Designing a minibinder against an Acidobacteriota ABM domain

A methionine sits in the middle of a largely helical site on this ABM domain-containing protein from Acidobacteriota, offering a flexible, greasy side chain. Around it lie a valine, a tryptophan and a rim of polar and charged residues. Structures and outcomes here all come from computational prediction, not from measurement.

The target sequence is: MFARHVAVKLRPGTLAEFTRVMDNEILPWLRKQKGFLDAITLAVPGGREIVSVSFWDQEESAQVYNSMGYPEVLEILKKILAGTPQVRTFDVVSSTLQKVDLPKTVSSTGRGHRHGDSTTAADRAHRV

The 63-residue binder starts as: MYLEVIVKGVKEGKEPFPRHSYKTKDGSYYRFRITEKYTEKFLEELYEVLSERYEVIEMKLVN

Here is the predicted structure of the unmutated complex.
Amino acid sequence: MFARHVAVKLRPGTLAEFTRVMDNEILPWLRKQKGFLDAITLAVPGGREIVSVSFWDQEESAQVYNSMGYPEVLEILKKILAGTPQVRTFDVVSSTLQKVDLPKTVSSTGRGHRHGDSTTAADRAHRV
Amino acid sequence: MYLEVIVKGVKEGKEPFPRHSYKTKDGSYYRFRITEKYTEKFLEELYEVLSERYEVIEMKLVN
């Protein structure tokens, strides 16, 4: 599992508008992106700094979102943001979040490719 | 260097990606320019995501 960490500063007095746009426009659309698991958005108390973390089933899902979806998110937010967001990416190495559960290590077979339909569908679509 | 992807049409019940809808001269295709890392696994995932919405015509590495 993979995480995108986005740090950005808001324009003065825009936290409430940022929150409404996130809840009503961005997050409903983001939940539809392939491989999206969950997201959390944090604000520094009394400040204008935002940290938003999104969780993805794999790095490639997050990379596709970065290429195809994230530019639109920035365009929607451009009048609210004060500067360019700093994007960092991470492997998820430990989690207690229900939607960001790490699979148990599958040591008995060495691979652990007993995923559901989505893995099978990807294999069928790719014949190389 | 970037990856150029050309797609045709929007599948029934789907909408194009608004910020990446660079139409060709005749308006029949959409063009995407992507500056991500070009691993085989990323290309496979990109193809799947785009294929949900479009008919993928070409994926080509361009200098």

Initially, binder F17, F32, L46 and L50 surround that methionine, the target's M68. The binder's first helix covers target V64 and pairs charges with target K34 and E60, while the binder loop at positions 17 to 20 reaches target P71, E72 and E75. Every replacement is in the binder, and each mutant is built on and compared with the incumbent, the best design so far.

P18→R leaves predicted binding essentially unchanged. The loop proline rested against target E72, and arginine keeps that contact while adding a hydrogen bond through its backbone. Binder H20, however, loses its hydrogen bond to target S67 and its packing against M68, which may cancel the benefit. The starting design stays.

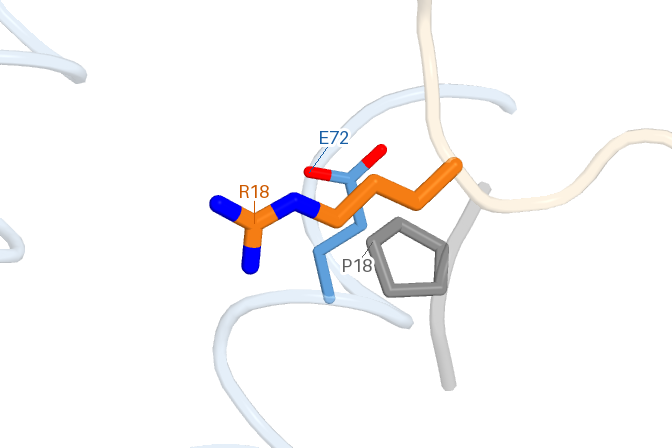
P18→R beside target E72, with the old side chain gray, the new one orange and target residues blue. Dashes in these pictures mark polar contacts in a single prediction; the description keeps to bonds found in a majority of the models.

R19→V + T35→K + E58→S is also predicted to be neutral and is not kept. Loop residue 19 trades an arginine lying along target E72 and E75 for a valine against P71 and E72, so a positive charge seems dispensable there despite the acidic neighbors. Binder positions 35 and 58 make no lasting target contact in either form.

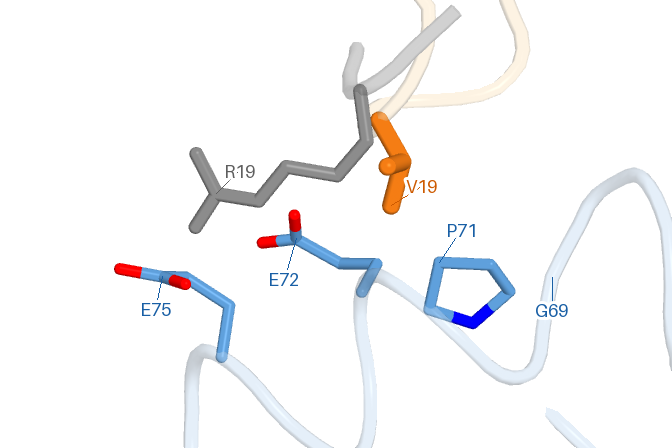
R19→V with target G69, P71, E72 and E75.

F32→R + F42→V + L46→I is predicted to destabilize the complex. The original side chains, on the second strand and first helix, together covered target Q63, V64 and M68. The mutant cannot be placed reliably, so its contacts are unknown, but adding a charge to this nonpolar patch while shrinking it is a plausible cause.

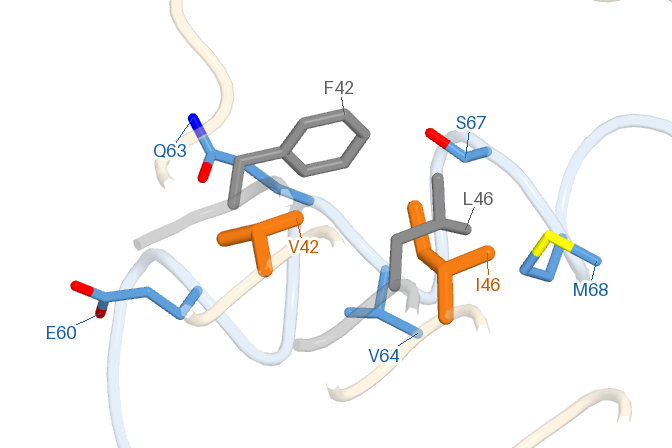
F42→V + L46→I with target E60, Q63, V64, S67 and M68.

R19→H + F42→V + L50→F is expected to be a weaker binder, again without a dependable binding mode. It alters the loop contact with target E72 and E75, removes the ring over Q63 and V64, and adds bulk beside M68. Any of these could be responsible.

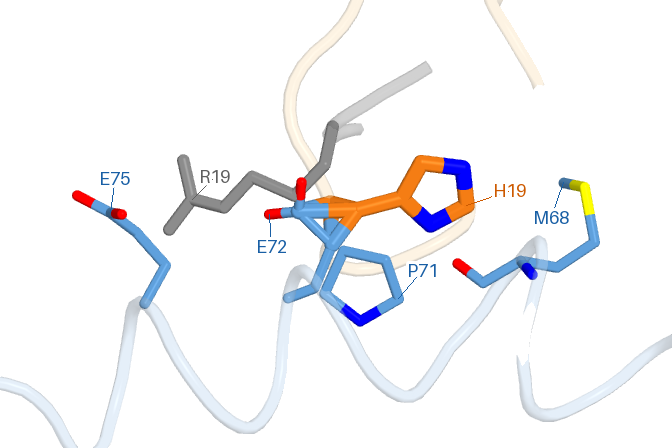
R19→H with target M68, P71, E72 and E75.

R19→N + F32→D + E44→W gives a predicted loss, and its placement is uncertain too. Binder E44 had no regular target contact, and R19 has already proved replaceable by valine. Suspicion therefore falls on aspartate taking over from the phenylalanine against target M68, though it is not tested alone.

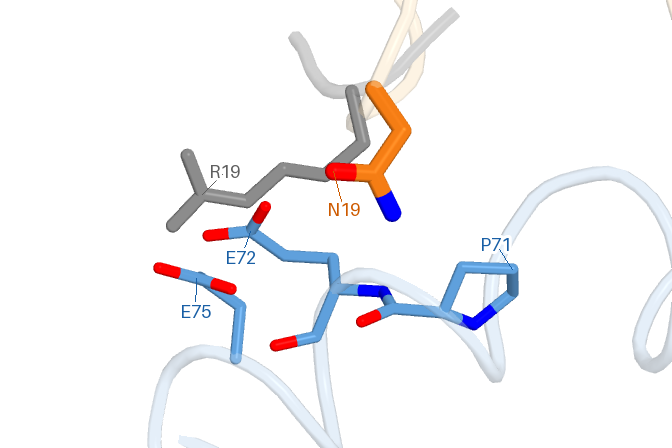
R19→N with target P71, E72 and E75.

P18→R + R19→V + H20→S is predicted to stabilize the complex and becomes the incumbent. The backbones of binder R18 and V19 both hydrogen-bond to target E72, and the valine lies against P71, E72 and E75. Serine gives up histidine's contacts with target S67 and P71 but keeps those with M68. The first two replacements brought no predicted gain in separate mutants, so the benefit may come from serine or from the loop settling as a unit.

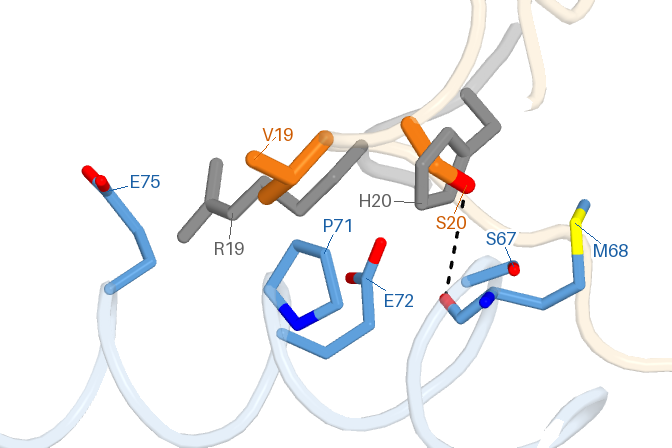
R19→V + H20→S with target S67, M68, P71, E72 and E75.

With F17→N + L46→I, the expectation is a weaker binder. In the incumbent, the ring of F17 spans target W29, M68 and G69. Asparagine instead bonds to the M68 backbone and touches E72, while isoleucine keeps leucine's partners, V64 and M68. The lost aromatic cover is the likelier cost, although the helix replacement may contribute.

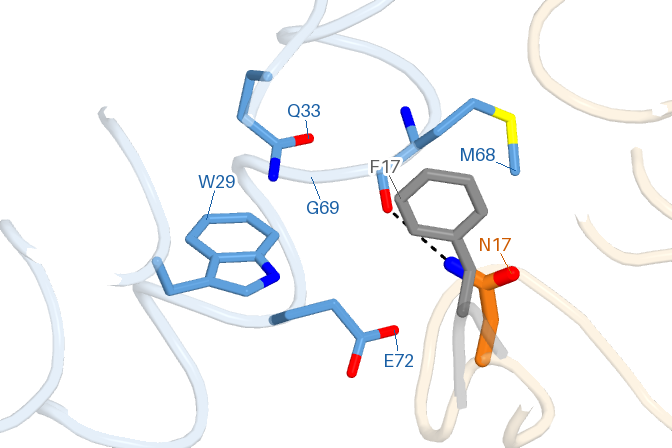
F17→N with target W29, Q33, M68, G69 and E72.

T35→K + E36→A yields a predicted gain and is carried forward. Binder E36 gives up a hydrogen bond to target N66, and both new loop residues only graze S67. Elsewhere, binder E45 gains packing and a hydrogen bond with target S61, while S20 and I34 lose packing against target M68 and S67, respectively. Freeing the loop may let the helix seat better.

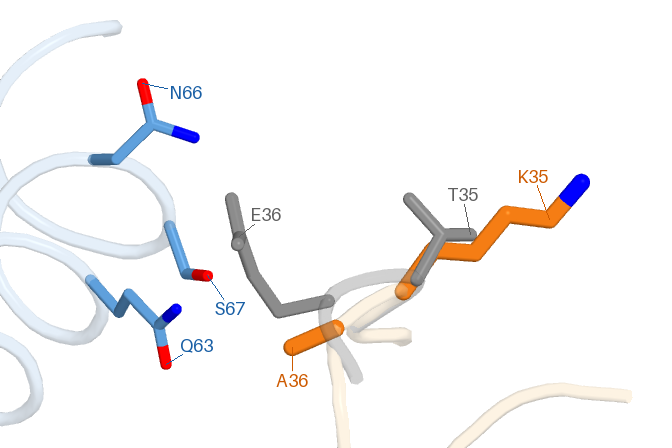
E36→A + T35→K with target Q63, N66 and S67.

E45→W is predicted to destabilize the complex severely. This helix glutamate formed a salt bridge with target K34, hydrogen-bonded to Q58 and S61, and lay against E60 and V64. With tryptophan, no credible bound arrangement emerges. A bulky, neutral ring presumably cannot fit this polar niche or satisfy its partners.

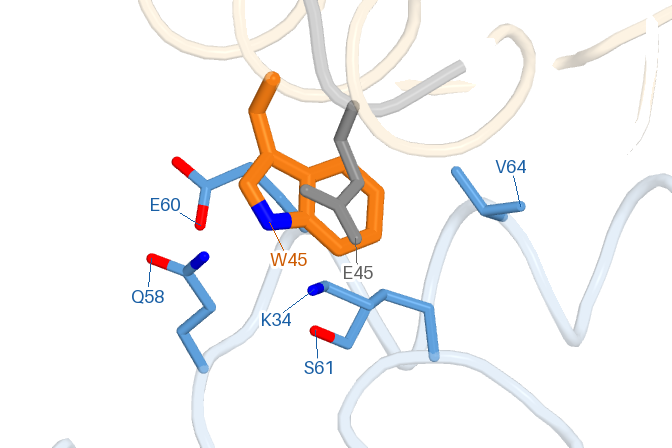
E45→W with target K34, Q58, E60, S61 and V64.

F42→Y + L50→I comes out as a predicted loss. Tyrosine retains the packing against target Q63 and V64 and adds a hydrogen bond to S67, and isoleucine meets M68 more fully than leucine did. Yet binder F17 leaves target G69 and binder E45 leaves target S61, suggesting a small shift across the interface.

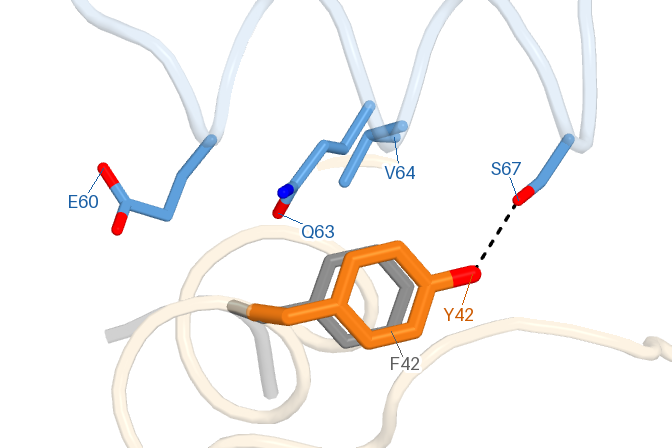
F42→Y with target E60, Q63, V64 and S67.

F42→Y alone is expected to be a stronger binder and takes over as incumbent. The ring still covers target Q63 and V64, and its hydroxyl can now reach S67, with only some packing between binder E48 and target K34 lost. This points to L50→I as the previous mutant's liability, perhaps because a beta-branched side chain sits less comfortably in the helix.

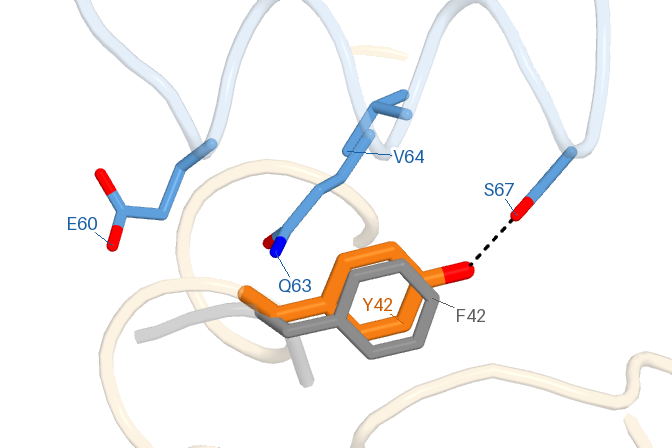
F42→Y with target E60, Q63, V64 and S67.

I34→M + Y42→F + R53→I brings a large predicted loss. Binder residue 34, on the second strand, moves from target M68 to S67. Phenylalanine forfeits the hydrogen bond to S67, and isoleucine at helix position 53 drops arginine's bond to target Q33. New contacts from binder F17 and S20 apparently cannot compensate.

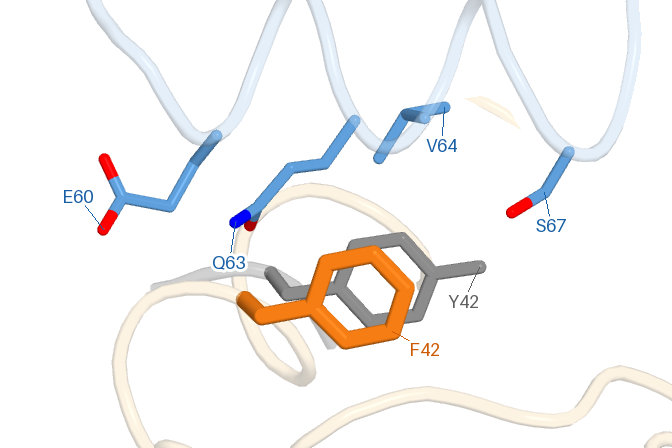
Y42→F with target E60, Q63, V64 and S67.

V19→L + E48→A + E52→Q is expected to be a much weaker binder. Leucine touches only target P71, losing valine's contacts with E72 and E75, including the backbone hydrogen bond. On the helix, A48 and Q52 both lie against target K34, but the salt bridge from E48 is gone. Either the loop's poorer fit or the lost negative charge could explain the result.

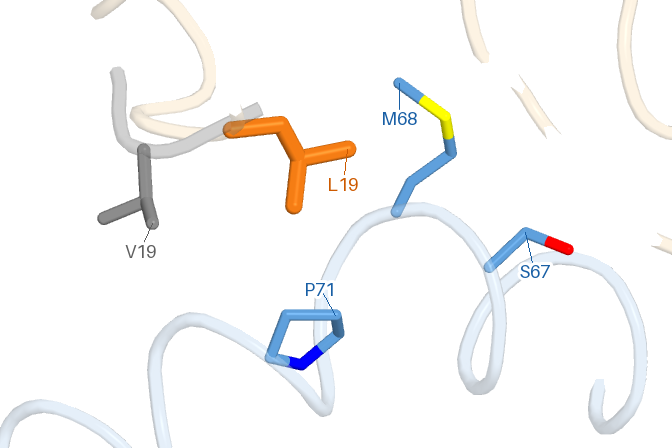
V19→L with target S67, M68 and P71, the old binder laid onto the new pose.

For E15→R + L46→Q + R53→F, the predicted loss is large and no trustworthy pose is found. Binder E15 only brushed target W29, whereas L46 sat against V64 and M68, and R53 bonded to Q33. A polar glutamine in the nonpolar center is a likely problem, as is a phenylalanine unable to make that bond.

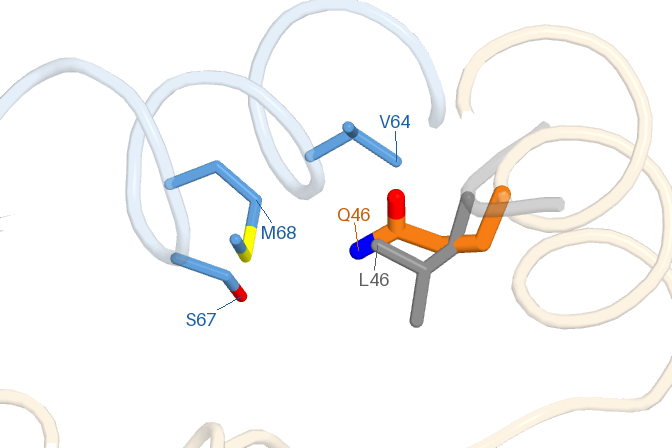
L46→Q with target V64, S67 and M68, the mutant laid onto the earlier design's pose.

Y22→E + E58→S + K60→R is predicted to stabilize the complex and is adopted. None of these binder positions, one in a loop and two on the third strand, holds a steady target contact before or after. The contacts do not explain the gain, which might arise within the binder's own fold.

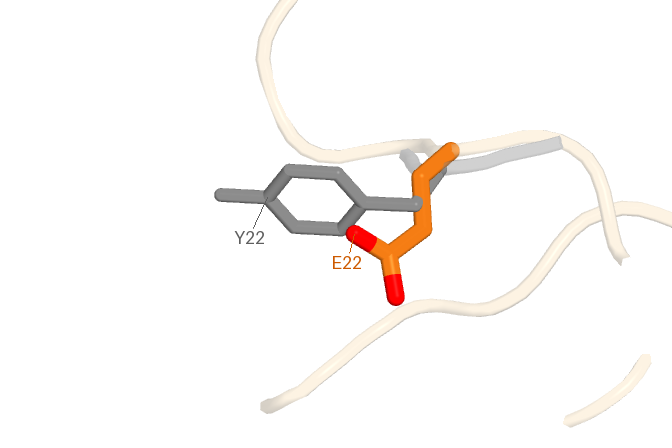
Y22→E, with no target residue close enough to be drawn.

F32→Y is predicted to destabilize the complex sharply. The ring still meets target M68, but binder R53 loses its hydrogen bond to target Q33. The added hydroxyl may find no room or partner in these nonpolar surroundings, unlike at position 42, where a target serine is within reach.

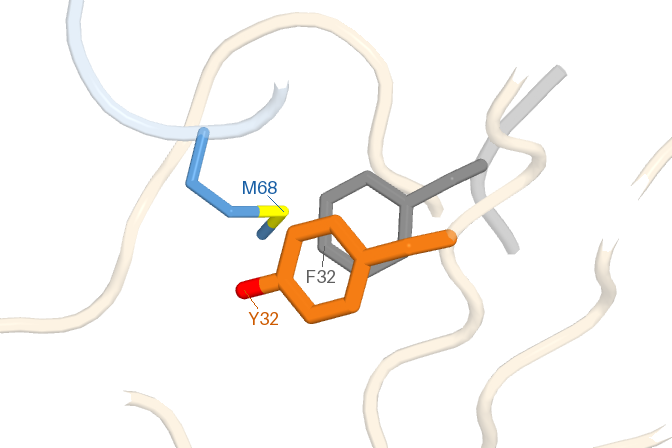
F32→Y beside target M68.

F32→L + A36→D + K41→G also produces a large predicted loss. Leucine stays against target M68 and aspartate bonds to S67, but glycine nearly abandons lysine's contact with E60 and may loosen the helix. Binder R18 gains a salt bridge to target E72, and F17 and S20 add contacts, while F17 leaves target G69 and R53 leaves Q33. The new polar bonds seem not to repay these changes.

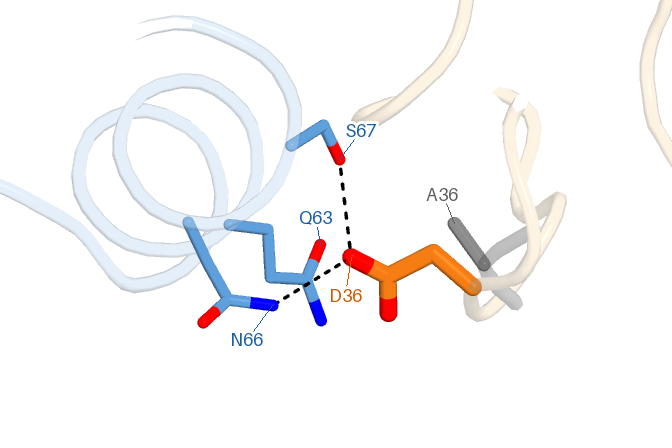
A36→D with target Q63, N66 and S67.

F17→Y + Y42→F + E45→K is expected to bind far more weakly. Y17 keeps the old ring's partners and adds target E72, and binder S20 gains contacts too. However, position 42 loses its bond to target S67, and lysine at 45 loses the links to K34 and Q58. Placing a positive charge near target K34 is probably costly, consistent with the earlier need for glutamate here.

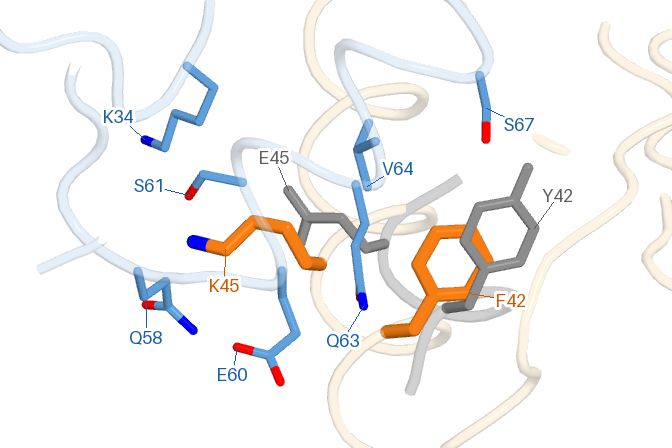
E45→K + Y42→F with target K34, Q58, E60, S61, Q63, V64 and S67.

The best design overall carries P18→R + R19→V + H20→S + Y22→E + T35→K + E36→A + F42→Y + E58→S + K60→R. It is expected to be a much stronger binder than the start, and its interface is modelled with confidence.

Its sequence is: MYLEVIVKGVKEGKEPFRVSSEKTKDGSYYRFRIKAKYTEKYLEELYEVLSERYEVISMRLVN

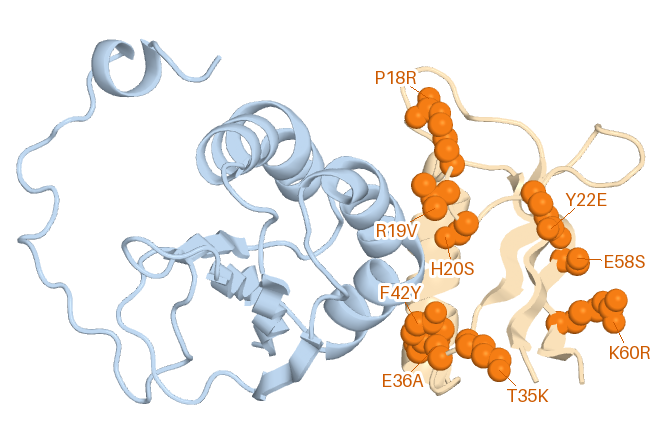
The whole final complex, with the target pale blue, the binder pale orange and side chains that differ from the start as orange spheres.

The predictions favor a nonpolar center over target M68 and V64, supplied by binder F17, F32, I34, L46 and V49, with the F17 ring extending to target W29 and G69. Position 32 does best as phenylalanine, and position 42 as tyrosine, which combines packing with a hydrogen bond to target S67. On the rim, they favor acidic side chains at binder 45 and 48 facing target K34, lysine at 41 beside target E60, and arginine at 53 bonding to target Q33. In the loop, binder R18, a compact V19 and a small S20 work together, presenting backbone to target E72.

The predictions argue most directly against a hydroxyl on the ring at binder 32 and a bulky aromatic at 45. Evidence from combined replacements also discourages polar side chains in the center, isoleucine at 50, leucine at 19, glycine at 41 and a reversed charge at 45. Extra hydrogen bonds at the edge are not favored when they come at the expense of these central contacts.